# Nanobody design against a HicB family antitoxin

The target was a type II toxin-antitoxin system HicB family antitoxin from Phyllobacteriaceae.

Target sequence: MRIEHVALIHRLEDRRFRVSFPDVPQCIGTGGTPRRAVRSGRAALRKHIDSCVRRGSQLPVRSCFGPDIGDAFAMVFIAVECRERGGPTDGDPRTR

Starting nanobody (VHH), numbered sequentially along the chain: DVQLVESGGGLVQPGGSLRLSCAASGRTLRILAMGWFRQAPGKAREFVVAIDAFGDTYDAVSLEGRFTISRDNAKNTVYLQINSLRPEDTAVYYCASRLLNFDSGLTDPSAYDYWGQGTLVTVSS

In silico complex, binder last:
């Protein structure tokens, strides 16, 4: 299953970049270029999603419809692959 | 919605240069990938160049760097500079846009959601 979220990129004072996700505030990324910051943020998002799947928690719901990005450097859509939950092999009795 | 308005097409001589413009409205270029495509009569639509929201550019290797995309975020406009024009560059040139997806390639026309009307470039032989 493919999960897609909006990411905002801001330029930092030291010419680095920060990536944040309006719908997943615990996930951030940083890097010396926008692409490196996005890769860092995608890695954080993937870890968060994998944790949600392991715990059986609800996955983050995308509610952002292209916000006014203000002074952000850019906005990009980031996708991660998520293992489907309905399968027999995903059923660990300890988690549900 | 994004609206795209193209300009700058026309008749040019071989070896000449031309600059096409594509003004976007409705959404800022900071959330868009922008691309230029072209279609000669009887041929499939062909990728020319693209620019993502970060300002990184991608061009068709077969065009050997003769085509350059640039953008002006303040005017919400992208440009296509065409140099060393050849008769085989004769085509309708289209501006296209899509929301920027980090993992998607920019060369597939089916991935673009908004298109301009096209502008004809004719290179006289």
């Amino acid at each position: 299953m493919r999960i897609e979220h909006v990411a905002l990129i801001h330029r930092l004072e030291d010419r680095r970049f920060r990536v944040s996700f309006p719908d997943v505030p615990q996930c951030i990324g940083t890097g010396g270029t926008p692409r490196r910051a996005v890769r860092s943020g995608r890695a954080a998002l993937r870890k968060h999603i994998d944790s949600c799947v392991r715990r059986g928690s609800q996955l983050p719901v995308r509610s952002c419809f292209g916000p006014d990005i203000g002074d952000a450097f850019a906005m990009v859509f980031i996708a991660v692959e998520c293992r489907e939950r309905g399968g027999p092999t995903d059923g660990d009795p300890r988690t549900r | 919605d994004v609206q795209l308005v193209e300009s700058g097409g026309g008749l040019v001589q071989p070896g000449g240069s031309l600059r096409l413009s594509c003004a976007a409205s409705g959404r800022t270029l900071r959330i868009l990938a922008m691309g230029w495509f072209r279609q000669a009569p009887g041929k499939a639509r062909e990728f020319v160049v693209a620019i993502d929201a970060f300002g990184d550019t991608y061009d068709a290797v077969s065009l050997e760097g003769r085509f350059t995309i640039s953008r002006d975020n303040a005017k919400n406009t992208v440009y296509l500079q065409i140099n060393s024009l050849r008769p085989e560059d004769t085509a309708v040139y289209y501006c296209a846009s899509r929301l920027l997806n980090f993992d998607s390639g920019l060369t597939d026309p089916s991935a673009y959601d908004y298109w301009g009307q096209g502008t004809l470039v004719t290179v006289s032989s």

Every structure and every verdict on binding came from computation, and none was measured.

Round 1. Applied to the starting design, which was the first reference, Asp103Trp was predicted to strongly disfavor binding. Asp103, in the binder's CDR3, had formed a salt bridge with target Arg42, and the variant could not be placed reliably on the target. Losing the charge pair and having to fit a bulky indole were both plausible causes.

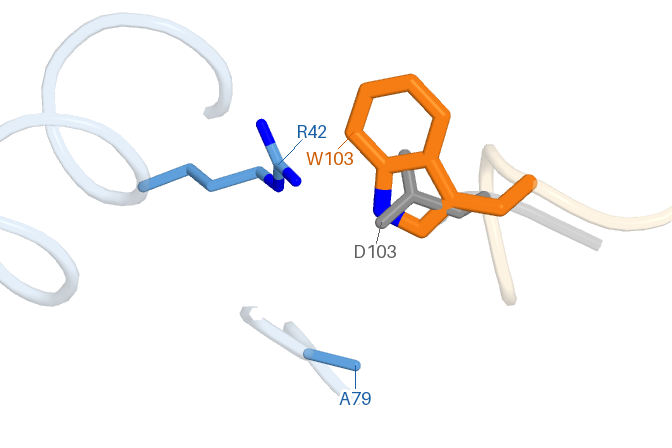
Asp103Trp beside target Arg42 and Ala79, with the old side chain in gray, the new one in orange and target residues in blue. Throughout, dashed lines are the polar contacts of just the one model drawn; a bond that most other predictions lack is treated as absent in the text.

Round 2. The short version for Leu100Ile, Asn101Gln and Phe102Arg, all in CDR3: worse predicted binding. Binder Leu100 had rested on target Val76 and binder Phe102 on target Arg35, Val38, Arg39 and Arg42, each also making a main-chain hydrogen bond with target Phe77. Asn101, between them, had hardly engaged. No dependable complex emerged. An arginine set among target arginines may have been repelled, though that mutation was not tested alone.

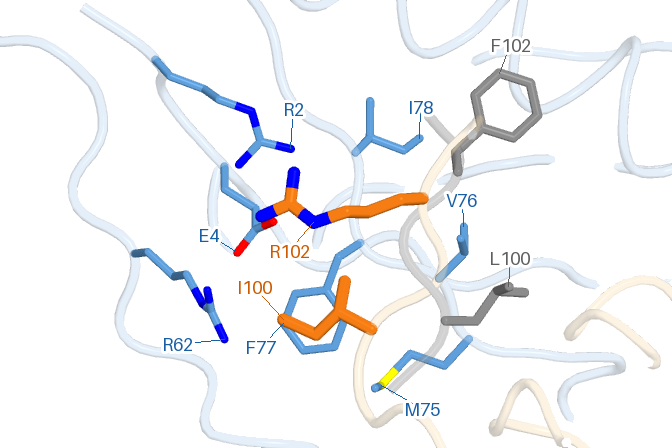
Phe102Arg and Leu100Ile, laid onto the reference pose, near target Met75, Val76, Phe77 and Ile78.

Round 3. When Arg30His, Ile31Asp and Leu100Tyr were applied to the binder, predicted binding went down sharply. In CDR1, Arg30 had lain against target Ile69 and hydrogen-bonded to the target backbone at Gly70, Ala72 and Met75, while Ile31 had covered target Ile69 and Met75. The variant's position was uncertain. Histidine's shorter reach, a charge on a nonpolar patch or a large ring against target Val76 could each have been responsible.

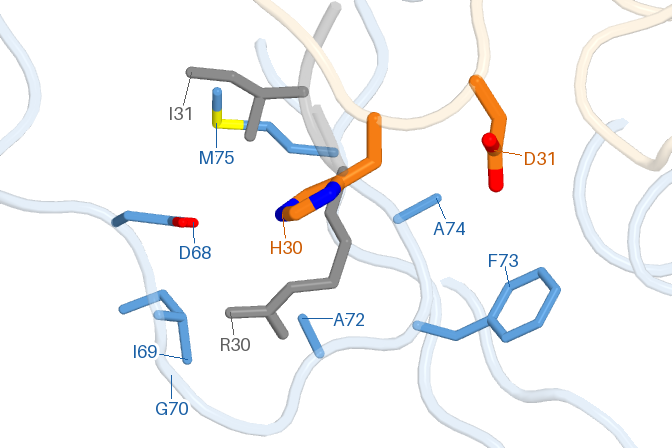
Arg30His and Ile31Asp along the target stretch from Asp68 to Met75.

Round 4. In the Ala53Tyr variant, the binder's modelled hold on the target was far weaker. Ala53, in CDR2, had only grazed target Ala74 and Met75, and with tyrosine there no convincing binding mode was found. Light contact did not necessarily mean spare room, and the ring may have been too large for the gap.

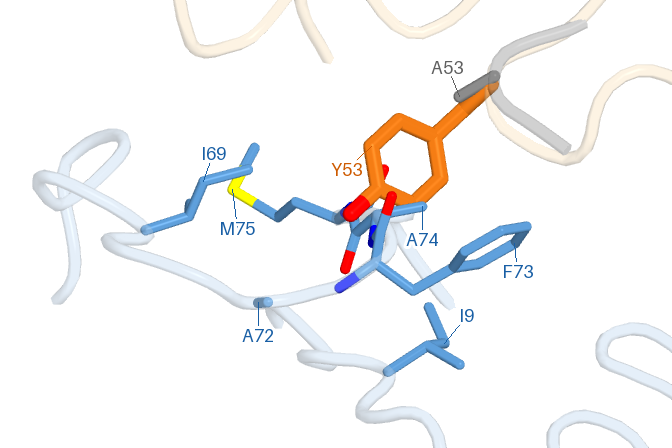
Ala53Tyr, superimposed on the reference pose, near target Phe73, Ala74 and Met75.

Round 5. The Ala53Ile variant was assessed next, and its predicted binding was far weaker than that of the reference. The slight contact with target Ala74 and Met75 again gave way to an ill-defined complex. With both an aromatic and a branched aliphatic replacement faring badly, the simplest inference was that binder position 53 needed to stay small.

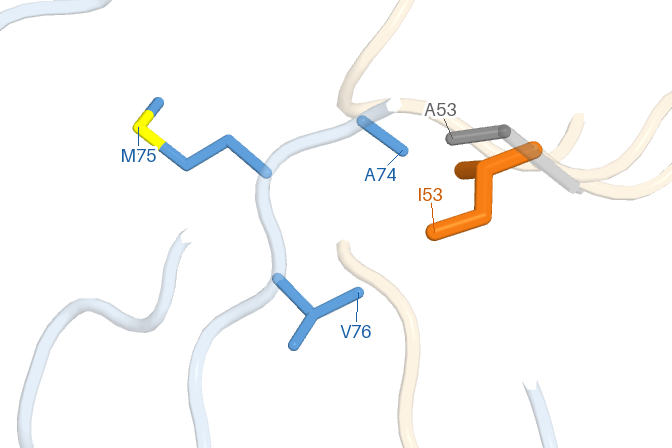
Ala53Ile next to target Ala74, Met75 and Val76.

Round 6. Applied to the reference, Thr28Ile, Arg30Ile and Asn101Ser were computed to disfavor binding heavily. Binder Thr28, in CDR1, had just brushed target Ile69, and binder Asn101 had been similarly peripheral. The variant had no trustworthy placement. Suspicion fell mainly on Arg30Ile, since an isoleucine side chain could not donate hydrogen bonds to the backbone of target Gly70 and Ala72, but the mutations were not separated.

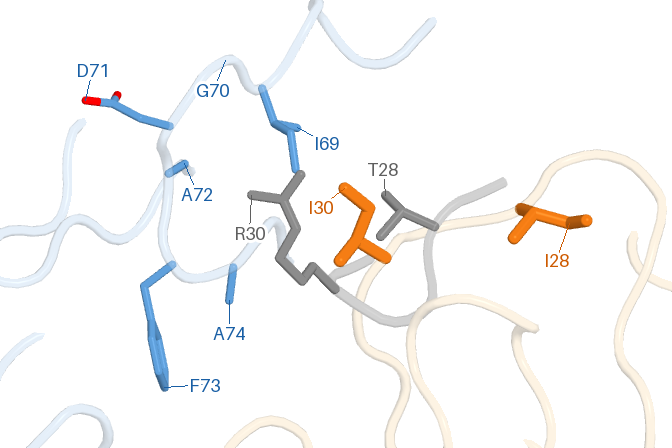
Arg30Ile and Thr28Ile beside target Ile69, Gly70, Asp71 and Ala72.

Round 7. The short version for Asp56Leu: much worse binding was expected. Asp56, in CDR2, had joined binder Asp52 in pairing with target Arg35, and the leucine variant settled into no clear orientation. Leucine, branched like aspartate but nonpolar, probably left that arginine short of a charged partner.

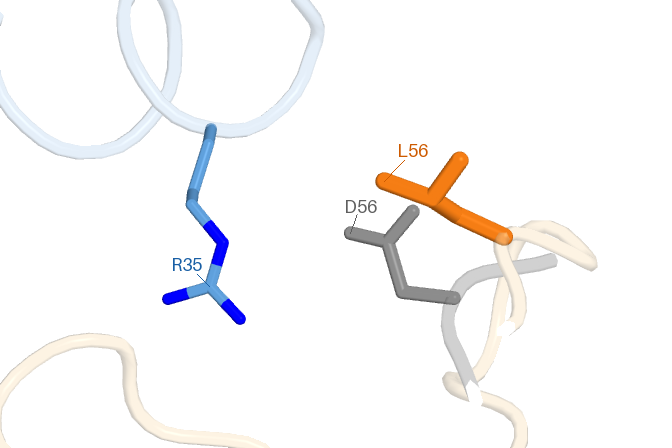
Asp56Leu with target Arg35.

Round 8. When Asn101Met was applied to the binder, predicted binding went up. In CDR3, Asn101 had only skimmed target Arg2, Glu4, Val76 and Phe77, whereas Met101 packed against target Phe77 and Ile78. The longer, flexible, nonpolar side chain apparently reached a hydrophobic part of the strand that asparagine had left unused. The mutation was carried forward, and this variant became the reference.

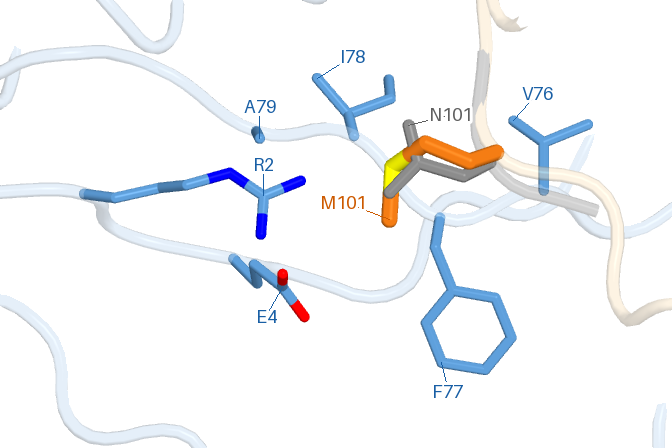
Asn101Met among target Arg2, Glu4, Phe77 and Ile78.

Round 9. In the Phe54Tyr variant, the binder's computed grip was much weaker. Phe54, in CDR2, had occupied a largely nonpolar site formed by target Ile9, Pro34, Arg35, Val38, Phe73, Ala74 and Val76. With tyrosine, the complex could not be modelled with any assurance. The only addition was a hydroxyl, which may have lacked either space or a hydrogen-bond partner there.

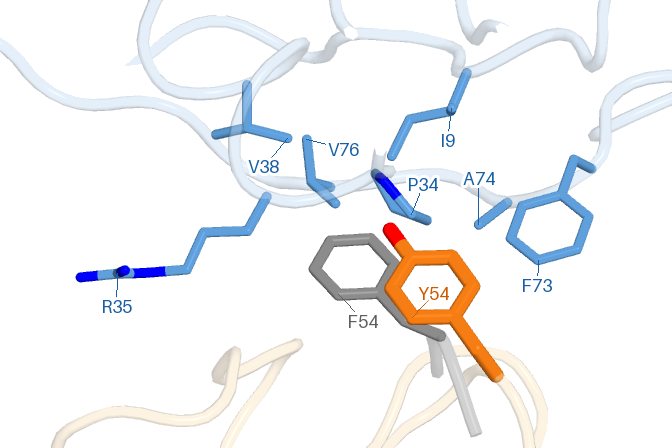
Phe54Tyr with target Ile9, Pro34, Val38, Phe73 and Val76.

Round 10. The variant combining Arg27Tyr, Phe54Met and Phe102Trp was assessed, and its predicted binding was stronger than that of the reference. In CDR1, Arg27 had made no lasting contact, while Tyr27 lay against target Pro67. In CDR2, Met54 kept only the Ile9, Pro34 and Arg35 part of the target site that phenylalanine had filled. In CDR3, Trp102 retained the packing with target Arg42 and the main-chain bond to Phe77, traded target Arg35, Val38 and Arg39 for Ile78 and Ala79, and added a hydrogen bond to the Ala79 backbone. Nearby, binder Leu99 gained target Phe65, binder Met101 exchanged target Ile78 for Glu4, and binder Asp103 lost its salt bridge to target Arg42. An aromatic ring on proline and an indole able to donate a hydrogen bond were both plausible gains, but no single mutation could be credited. All three were kept in the new reference.

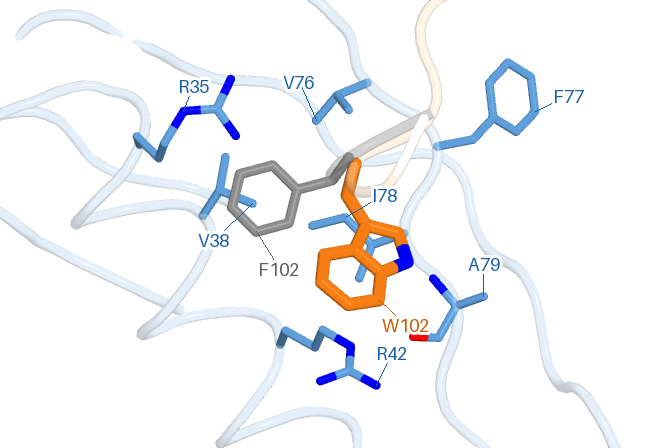
Phe102Trp with target Arg42, Phe77, Ile78 and Ala79.

Round 11. Applied to the reference, Arg30Gln, Asp52Leu and Leu100Met strongly disfavored binding in the prediction. The mutations touched all three CDRs, at the residues holding the target loop around Gly70, the charge of target Arg35 and the target strand at Val76, respectively. No reliable arrangement was obtained. Shortening binder Arg30 and removing the charge of binder Asp52 seemed likelier causes than the milder leucine-to-methionine swap.

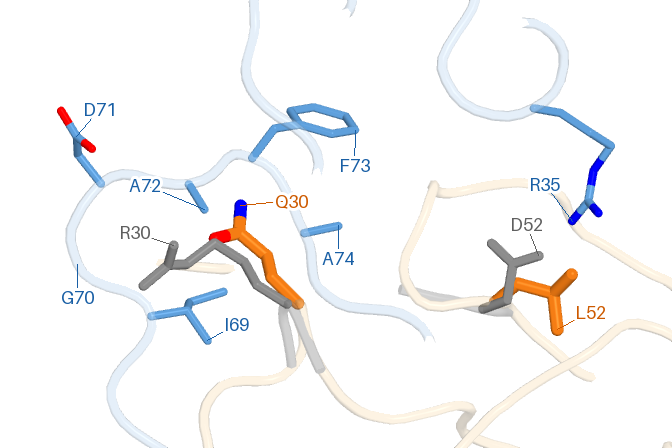
Arg30Gln and Asp52Leu, overlaid on the reference pose, with target Arg35 and Ile69 through Ala74.

Round 12. The short version for Asp56His: far poorer predicted binding. The CDR2 carboxylate that had paired with target Arg35 was gone, and the binder's placement became doubtful. Polar histidine had failed as nonpolar leucine had in round 7, which suggested that the negative charge itself mattered here.

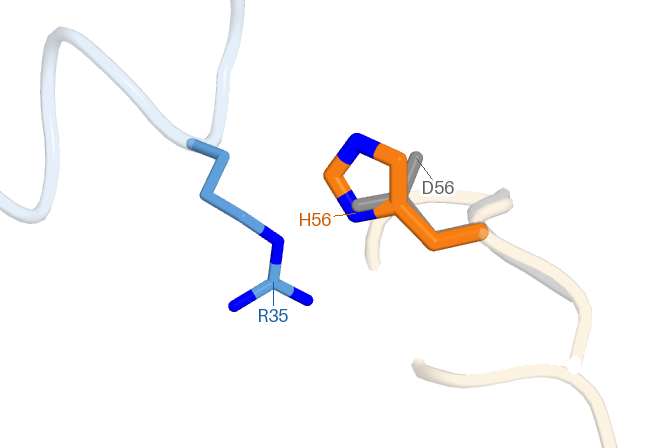
Asp56His, laid onto the reference pose, beside target Arg35.

Round 13. When Thr28Leu, Arg30Leu and Asp52Thr were applied, computed binding fell steeply. Binder Thr28 had made only glancing contact with target Pro67, but binder Arg30 had bonded to the target loop's backbone and binder Asp52 had paired with target Arg35. The variant yielded no credible complex. As in round 11, these polar anchors were removed together, so their likely costs could not be told apart.

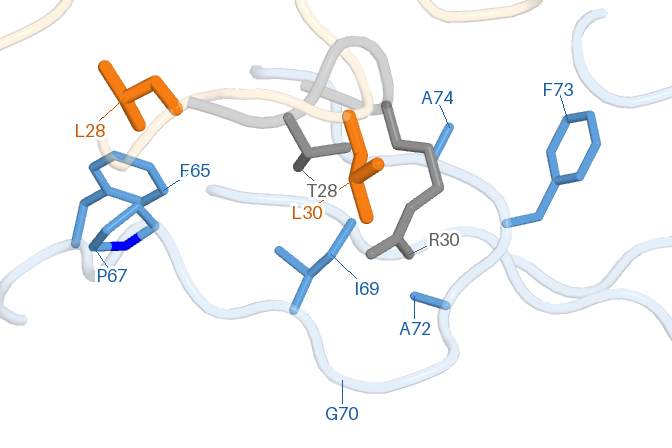
Arg30Leu and Thr28Leu, superimposed on the reference pose, near target Pro67, Ile69, Gly70 and Ala72.

Round 14. In the Met54Ile variant, the binder's predicted hold was far weaker. Ile54 still met target Pro34 and Arg35 but no longer reached target Ile9. Binder Trp102 picked up target Arg35 and Val38 and lost its hydrogen bond to the target's Ala79 backbone. A shorter side chain branched near the main chain seemed unable to reach as far into the site, and it may have altered how CDR3 sat as well.

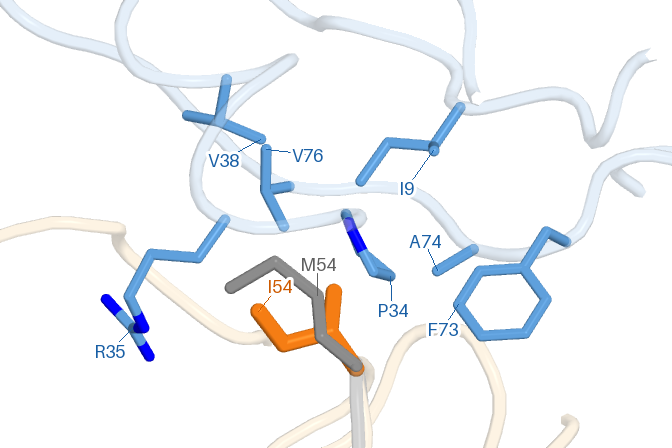
Met54Ile with target Ile9, Pro34, Arg35 and Val38.

Round 15. The variant with Met54Phe, Met101Asn and Trp102Phe came next, and its modelled binding was far weaker than that of the reference. These reversions left Tyr27 as the only difference from the starting design. They removed the side chains that had met target Ile9, Phe77 and Ala79, and the resulting pose was too uncertain to read. Binder Tyr27 alone therefore appeared unable to sustain the earlier gains.

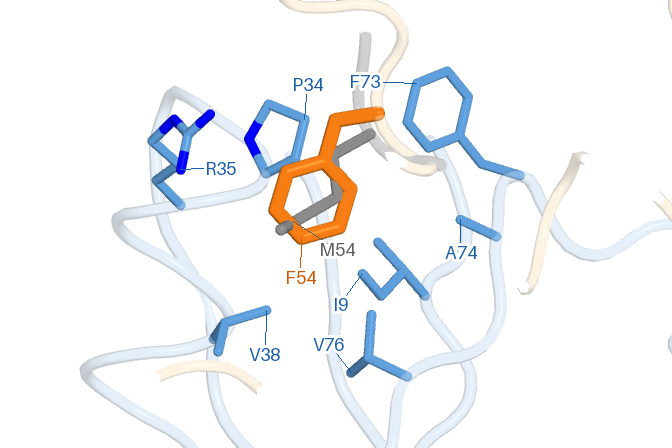
Met54Phe among target Ile9, Pro34, Arg35, Phe73 and Val76.

Round 16. Applied to the reference, Tyr58Glu was predicted to be roughly binding-neutral. Tyr58, in CDR2, had hydrogen-bonded to target Arg35, whereas Glu58 made no persistent contact despite its complementary charge. The hydrogen bond looked dispensable, perhaps because binder Asp52 and Asp56 already satisfied the arginine. The mutation was not carried forward.

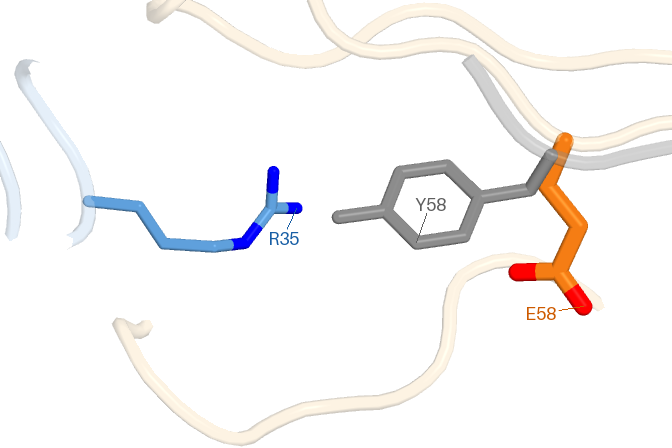
Tyr58Glu with target Arg35.

Round 17. The short version for Tyr27Thr, Ile31Leu and Tyr58Leu: much worse computed binding. Binder Tyr27 had covered target Pro67, binder Ile31 had nestled among target Phe65, Ile69 and Met75, and binder Tyr58 had bonded to target Arg35. The variant could not be positioned with confidence. Since round 16 had tolerated the loss of Tyr58, the CDR1 mutations were the more probable culprits.

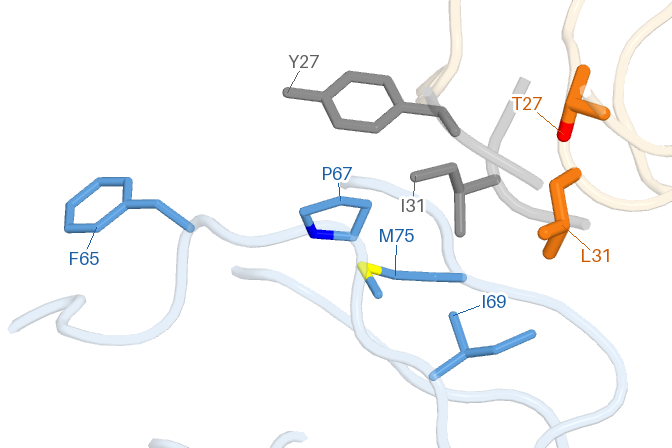
Ile31Leu and Tyr27Thr near target Phe65, Pro67, Ile69 and Met75.

Round 18. When Tyr27Phe, Asp52Glu and Leu100Gly were applied, predicted binding dropped a long way. Binder Phe27 still lay on target Pro67, and binder Glu52 kept the salt bridge to target Arg35. Binder Gly100 preserved the main-chain bond with target Phe77 but gave up the packing on Val76. Binder Leu99 also lost target Phe65, while binder Trp102 gained target Val38 and Arg39 and lost its Ile78 contact and Ala79 hydrogen bond. The pattern suggested that glycine had loosened CDR3, although the conservative mutations could have contributed.

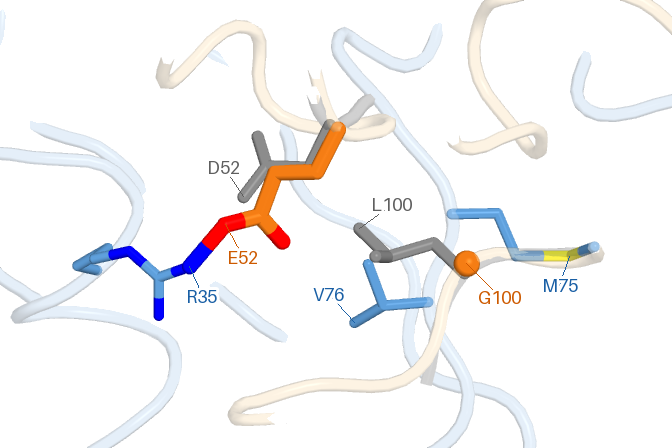
Leu100Gly and Asp52Glu with target Arg35, Met75 and Val76.

Round 19. In the Ile31Leu variant, the binder's expected hold on the target was far weaker. Ile31 had fitted against target Phe65, Ile69 and Met75, and its isomer gave no well-defined complex. With size and hydrophobicity nearly unchanged, the position of the branch probably mattered, either for packing or for the shape of CDR1. This mutation alone could have accounted for round 17.

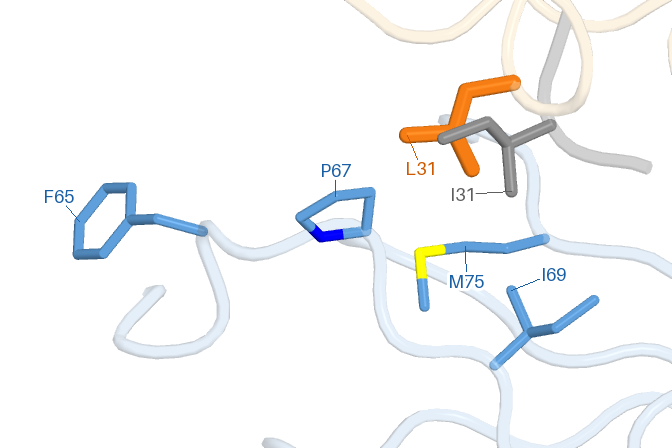
Ile31Leu beside target Phe65, Pro67, Ile69 and Met75.

The best design overall was the reference from round 10, carrying Arg27Tyr, Phe54Met, Asn101Met and Phe102Trp. Its predicted binding was far better than that of the starting design, and its interface was modelled with moderate confidence.

Final sequence: DVQLVESGGGLVQPGGSLRLSCAASGYTLRILAMGWFRQAPGKAREFVVAIDAMGDTYDAVSLEGRFTISRDNAKNTVYLQINSLRPEDTAVYYCASRLLMWDSGLTDPSAYDYWGQGTLVTVSS

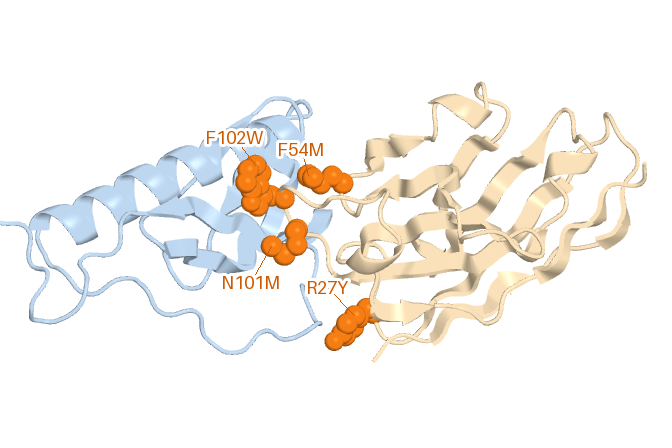
The whole final complex, with the target in pale blue, the binder in pale orange and the side chains that differ from the start as orange spheres.

Taken together, the predictions favored a hydrophobic CDR3 running along the target strand from Val76 to Ala79, with binder Leu100 and Trp102 bonded to the main chain of target Phe77 and binder Leu99 against target Phe65 and Phe77. A long nonpolar methionine at binder position 101 was the only gain isolated by a single mutation, while Tyr27, Met54 and Trp102 were favored as a group. In CDR2, the predictions favored acidic residues at 52 and 56 facing target Arg35, a small residue at 53, and a nonpolar side chain at 54 able to reach target Ile9. Binder position 58 looked less important. In CDR1, they favored an aromatic ring at 27 over target Pro67, isoleucine at 31, and arginine at 30 to bond with the target loop's backbone, although that arginine was never mutated alone.

The binder changes that the predictions argued against were bulk at 53, tyrosine or isoleucine at 54, loss of charge at 56, leucine at 31, and tryptophan in place of Asp103, which paired with target Arg42 at the start and target Arg2 at the end. On the weaker evidence of combined mutations, they also disfavored replacing Arg30 or Leu100, neutralizing Asp52, and placing a positive charge at 102 among the target's arginines.